# Fitting a minibinder to a helical patch on deoxyribose-phosphate aldolase

This site on Corynebacterium deoxyribose-phosphate aldolase mixes oily side chains with serines and glutamates. Covering nonpolar surface is generally favorable, but polar groups that lose their water need new partners, so a binder has to balance the two. All structures and binding outcomes here are computed, not measured.

Target sequence: MTWLMALHPGVTDEQIRARMEQAAQEGAAAVVIPPHKLHLVQHASVPVLSTAGWPSGNHAPLIKASEARLAVQTGAEGVLAMLDQAGDESHFFSEVALLTEAVPEPAGLWIVLGPDSDPAQHEARAEQARAMGVRGVISAAAARGCGRLYPDRVEI

Starting minibinder, 64 residues: SRFGMSREEFEEIKKAAETNKNLKRLLKHYLRLVKENSDEIEIRAYERVLPRMAKQELQRRAAQ

In silico complex, binder last:
Amino acid sequence: MTWLMALHPGVTDEQIRARMEQAAQEGAAAVVIPPHKLHLVQHASVPVLSTAGWPSGNHAPLIKASEARLAVQTGAEGVLAMLDQAGDESHFFSEVALLTEAVPEPAGLWIVLGPDSDPAQHEARAEQARAMGVRGVISAAAARGCGRLYPDRVEI
Amino acid sequence: SRFGMSREEFEEIKKAAETNKNLKRLLKHYLRLVKENSDEIEIRAYERVLPRMAKQELQRRAAQ
Repeated sequence: MTWLMALHPGVTDEQIRARMEQAAQEGAAAVVIPPHKLHLVQHASVPVLSTAGWPSGNHAPLIKASEARLAVQTGAEGVLAMLDQAGDESHFFSEVALLTEAVPEPAGLWIVLGPDSDPAQHEARAEQARAMGVRGVISAAAARGCGRLYPDRVEI
Repeated sequence: SRFGMSREEFEEIKKAAETNKNLKRLLKHYLRLVKENSDEIEIRAYERVLPRMAKQELQRRAAQ
């Protein structure tokens, strides 16, 4: 499964449209675009996802939740949220709780989970997030890709 | 009250948490946030997630 991404700073309408066309030609599962550009893709044949807190994850949790809610209200089928990459457990729970409330079914929530030196602790957070309603967990390494994301690939 | 959930809802969450580690962890953090008088918007998000997780766990137990 492959997602194409059009998230670089200064991305243009033409670049987004080209990415949508590329996704249709390649059979990509989705295209991820910035939330303020969702109006460009209202009739897309390929599923459209958007973002919250992209790319740094340094946004306040309520701001991320508001961005995600607006994206869903504007027609995104799901949201890829960048969590605080160094957040403690309490901050992690609060970000995930706020985001899951902001992205109700049938829309999907994916999160970018920060690295952990202990793989068991990383997996425990991923499992916790899925239990709270997150549809998928993406590693920070996978999220740094150059215009492509493989949302089901496991990386540490 | 301090809780945005009914007493019945809260008891169901406690019961479900006996068999669900992830729900137990989330409940513990929620109770700490309430005790510390943390942000009300943040607390309300937990109050929507906790009952949903509890319903799912109790449905799972009933279905075996």

The binder meets the target through its second and third helices. Each design makes substitutions in the working design, the best binder so far, and is compared with it.

## Lys35Ala

Lys35, on binder helix 2, has no steady target contact. The alanine mutant looks like a large step backward in predicted binding. It has no reliable bound position, which the contacts do not explain.

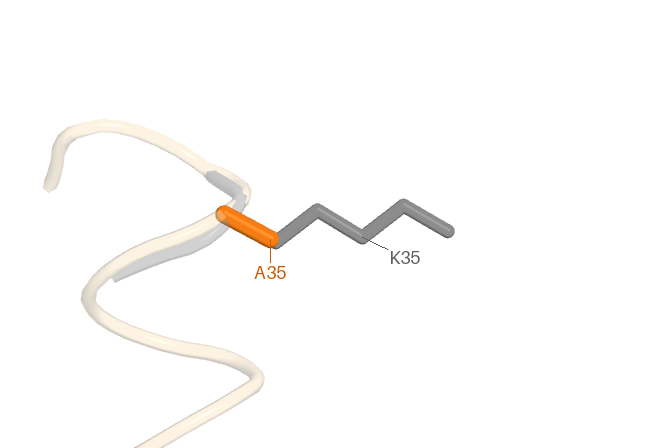
Lys35Ala is overlaid on the earlier pose, old side chain gray and new orange, with no target residue (blue in other close-ups) near enough to draw. Only one of the repeated predictions is pictured each time, with dashes for its possible hydrogen bonds; some don't hold up in repeat predictions, and the text doesn't count them.

## Arg32Gln and Glu42Asp

Arg32 on helix 2 grazes target Ser90, while Glu42 on helix 3 lies against target Ser94 and hydrogen-bonds to it. Think of this pair as a major downgrade to predicted binding. The docking becomes uncertain. Both replacements have less reach, but their effects cannot be separated.

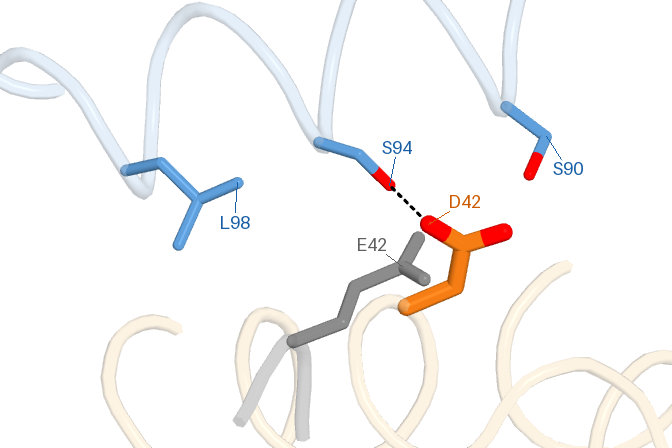
Glu42Asp is shown with target Ser90, Ser94 and Leu98.

## Val49Thr

Val49 on helix 3 rests against target Ala97 and Met132. With threonine, the binder is predicted to hold the target far less firmly. No dependable complex emerges. Threonine is about valine's size, so the likely cost is a hydroxyl placed among nonpolar groups.

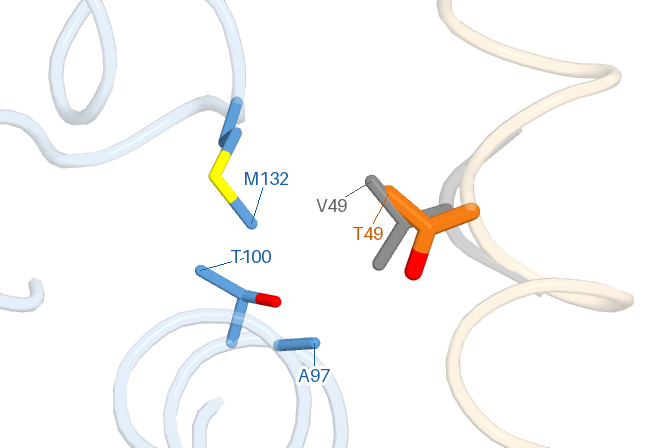
Val49Thr is shown with target Ala97, Thr100 and Met132.

## Ile41Val and Val49Ile

On helix 3, Ile41 contacts target Leu62, and Val49 contacts target Ala97 and Met132. It would seem that this pair leaves predicted affinity about where it was, and it is not kept. Both positions retain their partners, and Ile49 adds target Thr100. Modest size changes appear tolerable while these side chains stay nonpolar.

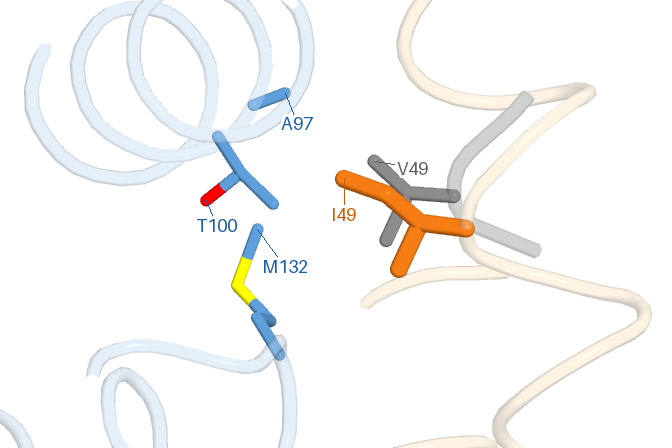
Val49Ile is shown with target Ala97, Thr100 and Met132.

## His29Ser and Ala45Tyr

His29 on helix 2 sits against target Ser90 and Phe93, and Ala45 on helix 3 against target Ala97 and Leu98. The outcome is a strongly destabilized complex in the prediction. The binder cannot be placed with confidence. Tyrosine may crowd a close approach between helices, though losing the histidine could also matter.

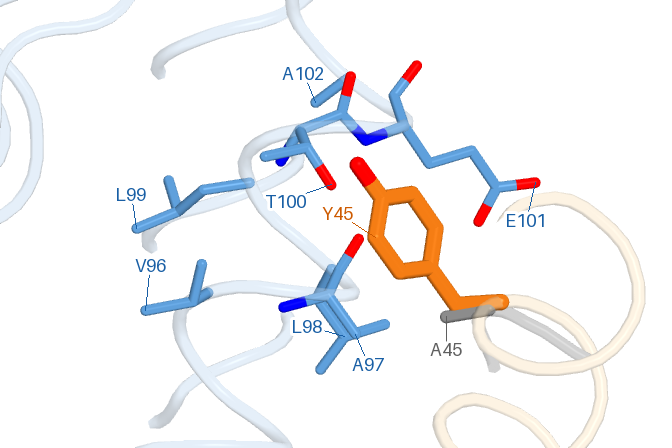
Ala45Tyr is overlaid on the earlier pose, beside target residues Val96 through Ala102.

## Ala45Gly and Arg48Leu

Ala45 touches target Ala97 and Leu98, and Arg48, a helical turn along, forms a salt bridge with target Glu101. This variant is expected to bind much less tightly than the working design. Its interface is unresolved. Glycine removes a packing methyl and can loosen a helix, while leucine removes a charge; neither is tested alone.

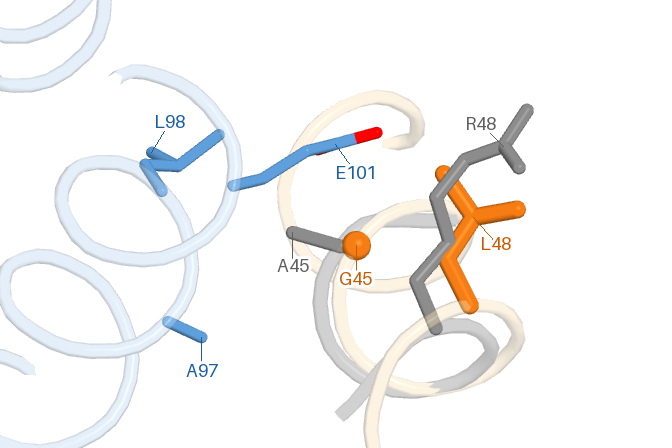
Ala45Gly and Arg48Leu are overlaid on the earlier pose, beside target Ala97, Leu98 and Glu101.

## Arg25Val and Ala45Met

Arg25 on helix 2 brushes target Phe93 and Gln128, while Ala45 meets target Ala97 and Leu98. The double mutant looks like a serious setback for modelled binding. No trustworthy arrangement results. Methionine may be too long, and valine is a poorer helix former than arginine, so either could contribute.

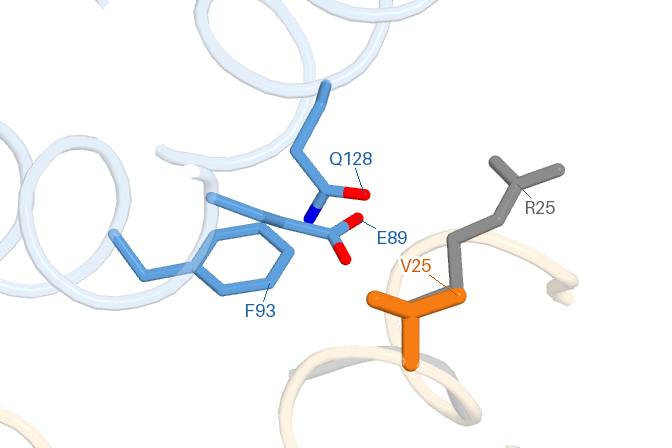
Arg25Val is overlaid on the earlier pose, beside target Glu89, Phe93 and Gln128.

## Gly4Asn and His29Gln

Gly4 lies in a binder loop without lasting target contact, whereas His29 touches target Ser90 and Phe93. Think of these substitutions as a steep downgrade in computed binding. The binder's placement is uncertain. Glutamine may be a poor stand-in for a flat ring, but the loop change could also be responsible.

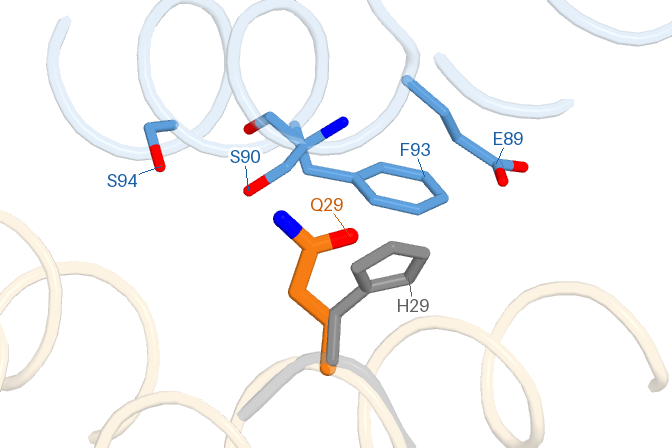
His29Gln is overlaid on the earlier pose, beside target Glu89, Ser90, Phe93 and Ser94.

## Ala45Leu

Here Ala45, tucked against target Ala97 and Leu98, changes alone. With leucine, the binder's predicted hold is far weaker. No clear binding mode remains. Since leucine is nonpolar and suits helices, bulk is the likely problem, consistent with the designs containing tyrosine and methionine here.

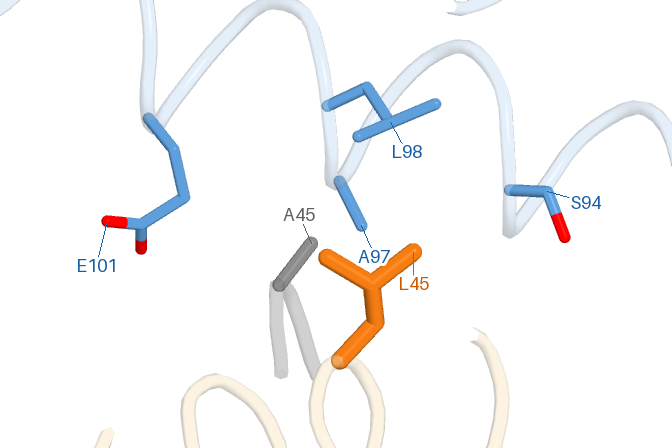
Ala45Leu is shown with target Ser94, Ala97, Leu98 and Glu101.

## Arg25Ile

Arg25 makes only glancing contact with target Phe93 and Gln128. It would seem that isoleucine leaves predicted affinity much lower. The complex is poorly defined, and such light contacts hardly explain why. Isoleucine, like valine, branches next to the backbone and may unsettle helix 2.

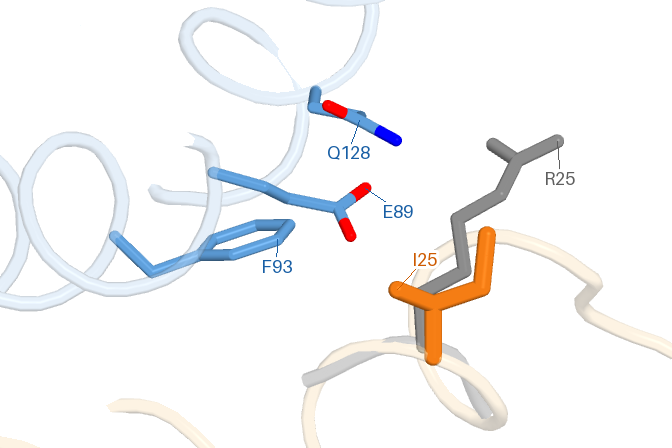
Arg25Ile is shown with target Glu89, Phe93 and Gln128.

## Tyr46Glu

Tyr46 on helix 3 lies across target Phe93, Ser94 and Ala97, hydrogen-bonding to the serine's side chain and backbone. The computed outcome of glutamate is a much less stable complex. No reliable contacts can be assigned. A negative charge is probably costly to bury against this partly nonpolar surface.

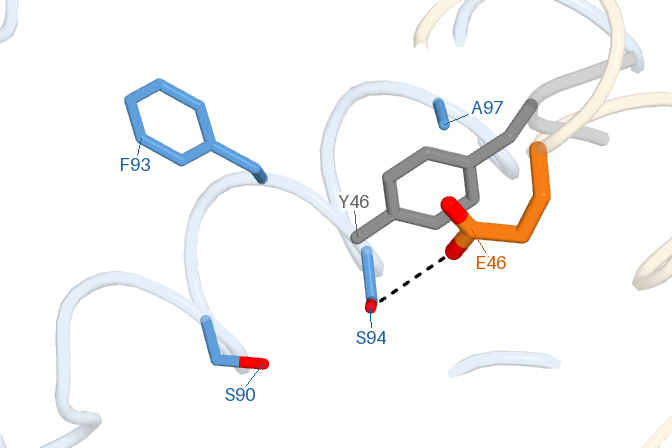
Tyr46Glu is shown with target Ser90, Phe93, Ser94 and Ala97.

## Arg52Lys

Arg52 on helix 3 hydrogen-bonds to the backbone of target Met132. The lysine variant is predicted to bind far less tightly than the working design. It finds no convincing fit. Because the charge is preserved, arginine's longer reach or broader hydrogen-bonding group may be what matters.

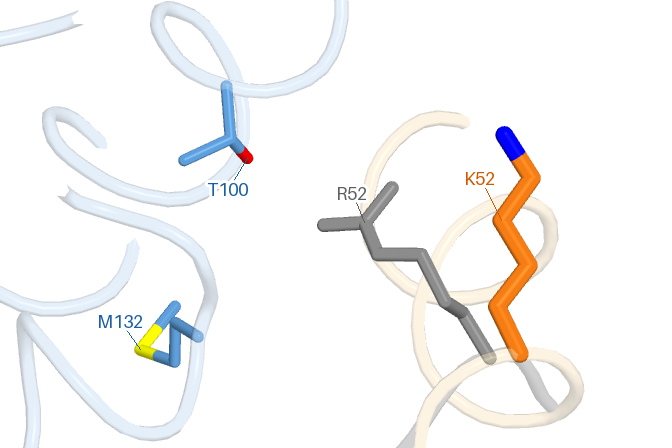
Arg52Lys is overlaid on the earlier pose, beside target Thr100 and Met132.

## Tyr46Ile

This substitution removes the tyrosine that covers target Phe93, Ser94 and Ala97 and hydrogen-bonds to the serine. Honestly, the mutant looks like a wash in the prediction, and tyrosine stays. Ile46 only skims target Ala97, while binder Asn22 gains contact with target Glu127. The hydrogen bonds thus appear dispensable, which supports charge as glutamate's problem.

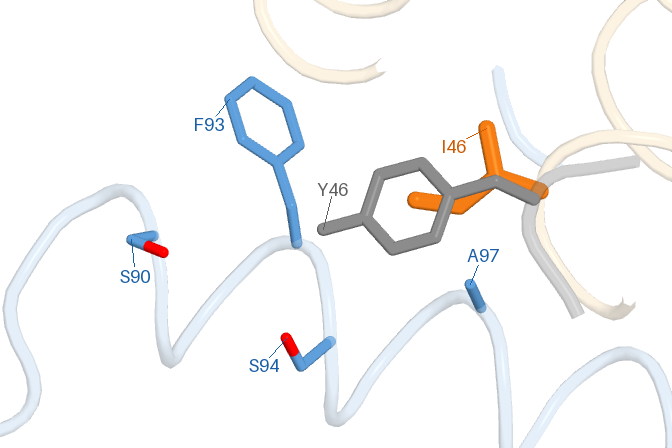
Tyr46Ile is shown with target Ser90, Phe93, Ser94 and Ala97.

## His29Tyr

His29, beside target Ser90 and Phe93, now changes alone to another ring. Think of tyrosine as a large downgrade to expected binding. The bound geometry is uncertain. This ring may be too big, and the serine and glutamine designs are also consistent with a specific fit for histidine.

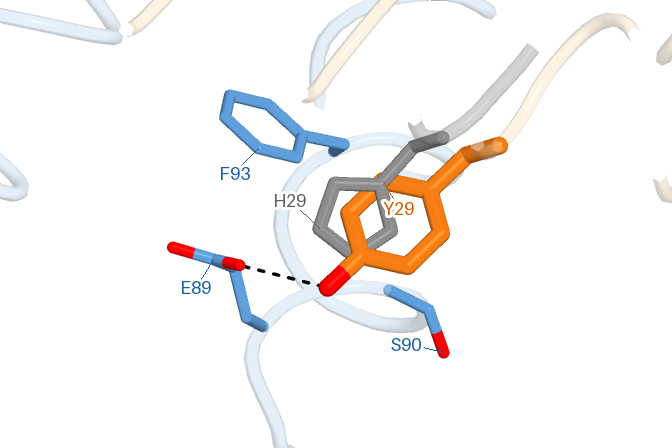
His29Tyr is shown with target Glu89, Ser90 and Phe93.

## Met53Tyr

Met53 on helix 3 nestles against target Ala131 and Met132. With tyrosine, the modelled binder holds the target far less firmly. It has no well-defined placement. A rigid ring probably cannot follow this surface as flexible methionine does.

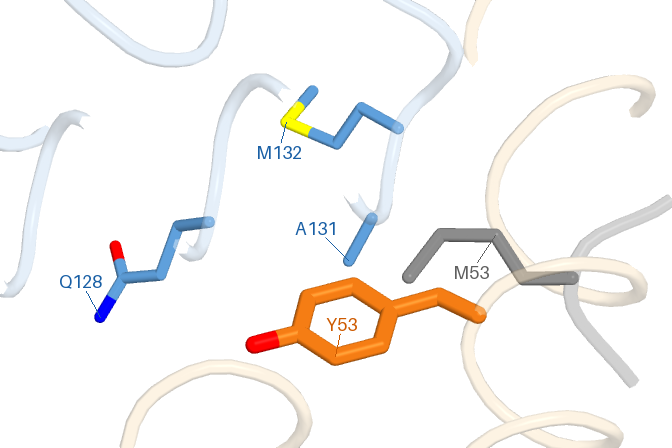
Met53Tyr is shown with target Gln128, Ala131 and Met132.

## Glu42Val

Glu42 touches target Ser94 and hydrogen-bonds to it. It would seem that valine leaves predicted affinity higher, and this becomes the working design. Val42 only grazes target Ser94 and Leu98, while binder Arg25 settles against target Phe93. Removing water from the carboxylate may have cost more than its hydrogen bond repaid; the earlier aspartate kept that charge.

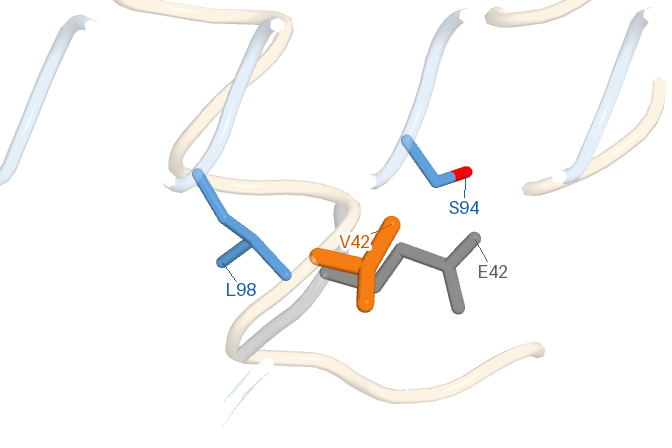
Glu42Val is shown with target Ser94 and Leu98.

## Asn22Pro and Gln56Lys

Asn22 on helix 2 contacts target Gln128 and Ala131, with a backbone hydrogen bond to the glutamine. Gln56 on helix 3 brushes target Ala131. This variant is predicted to bind more tightly than the working design, and both substitutions are carried forward.

Pro22 keeps the backbone bond and the contact with target Ala131. Lys56 has no steady partner, and binder Lys21 loses a salt bridge to target Glu127. Proline may stiffen the local backbone, but the contacts do not explain the gain, and neither substitution can be credited alone.

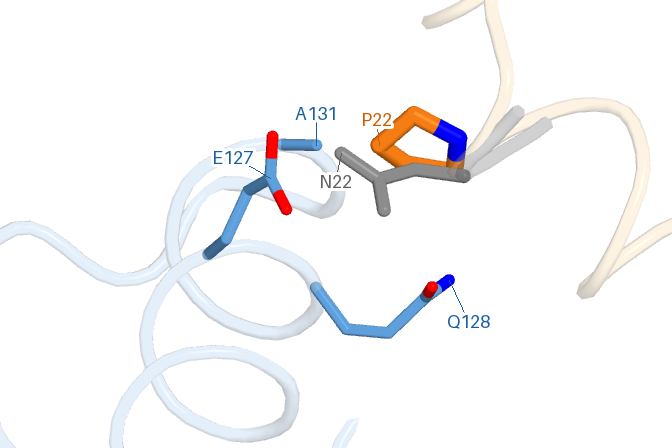
Asn22Pro is shown with target Glu127, Gln128 and Ala131.

## Arg48Gly

In the working design, Arg48 rests against target Glu101 without its original salt bridge. The predicted outcome of glycine is a more stable complex, so it is kept. Gly48 scarcely reaches that glutamate. Removing a long side chain may relieve crowding, which the earlier leucine, paired with Ala45Gly, need not have done.

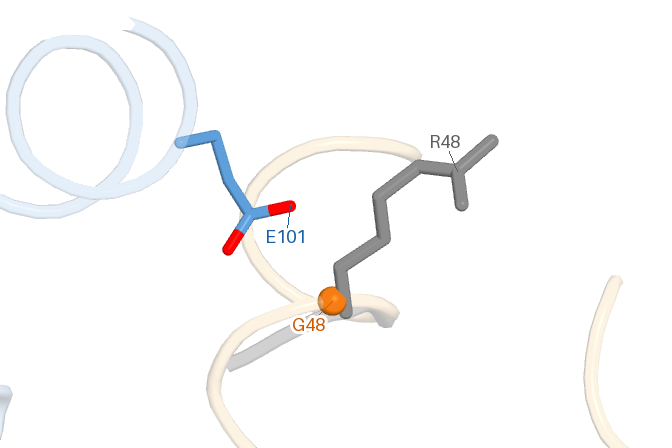
Arg48Gly is shown with target Glu101.

## Arg7Glu

Arg7 on helix 1 makes no persistent target contact. The glutamate variant is expected to bind about as tightly as the working design, which stays unchanged. Glu7 also lacks a target partner, so the charge reversal is probably too remote to matter.

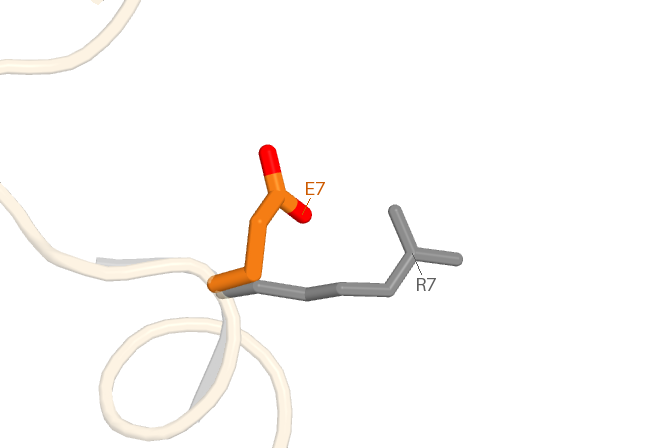
Arg7Glu is shown with no target residue near enough to draw.

## The resulting design

The best design overall carries Asn22Pro, Glu42Val, Arg48Gly and Gln56Lys. Its predicted binding is far better than that of the starting binder, and its interface is modelled with confidence.

Final sequence: SRFGMSREEFEEIKKAAETNKPLKRLLKHYLRLVKENSDEIVIRAYEGVLPRMAKKELQRRAAQ

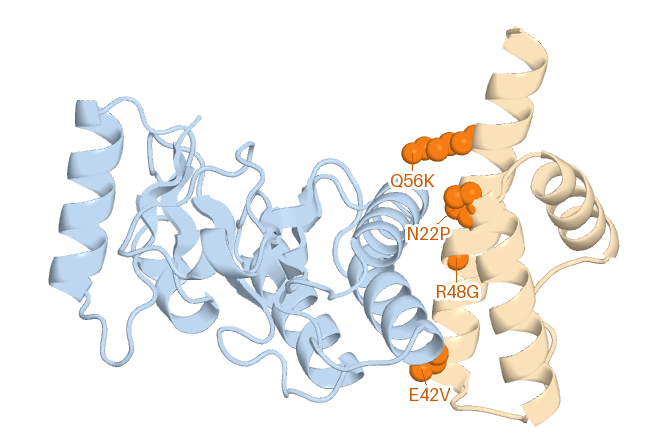
The final complex shows the target in pale blue and the binder in pale orange, with side chains that differ from the start as orange spheres.

## What this target wants from a binder

The predictions favor a closely fitted nonpolar face on binder helix 3: small Ala45 against target Ala97 and Leu98, valine or isoleucine at 49 against target Ala97 and Met132, and flexible Met53 against target Ala131 and Met132. Isoleucine or valine at 41 covers target Leu62, and position 46 accepts tyrosine or isoleucine.

On binder helix 2, Arg25, Leu26 and His29 gather around target Phe93, although Leu26 was never varied. Polar contacts border this core in the final model: His29 hydrogen-bonds to target Glu89, Arg32 to target Ser90, and the Pro22 backbone to target Gln128. From helix 3, Arg52 now forms a salt bridge with target Glu101.

The predictions also favor valine over glutamate at binder position 42, glycine over arginine at 48, and Pro22 together with Lys56. They disfavor bulk at 45, a hydroxyl at 49, negative charge at 46, tyrosine at 29 or 53, and branching near the backbone at 25. Even mild-looking substitutions deserve checking, since Arg52Lys and Lys35Ala both sharply weaken predicted binding.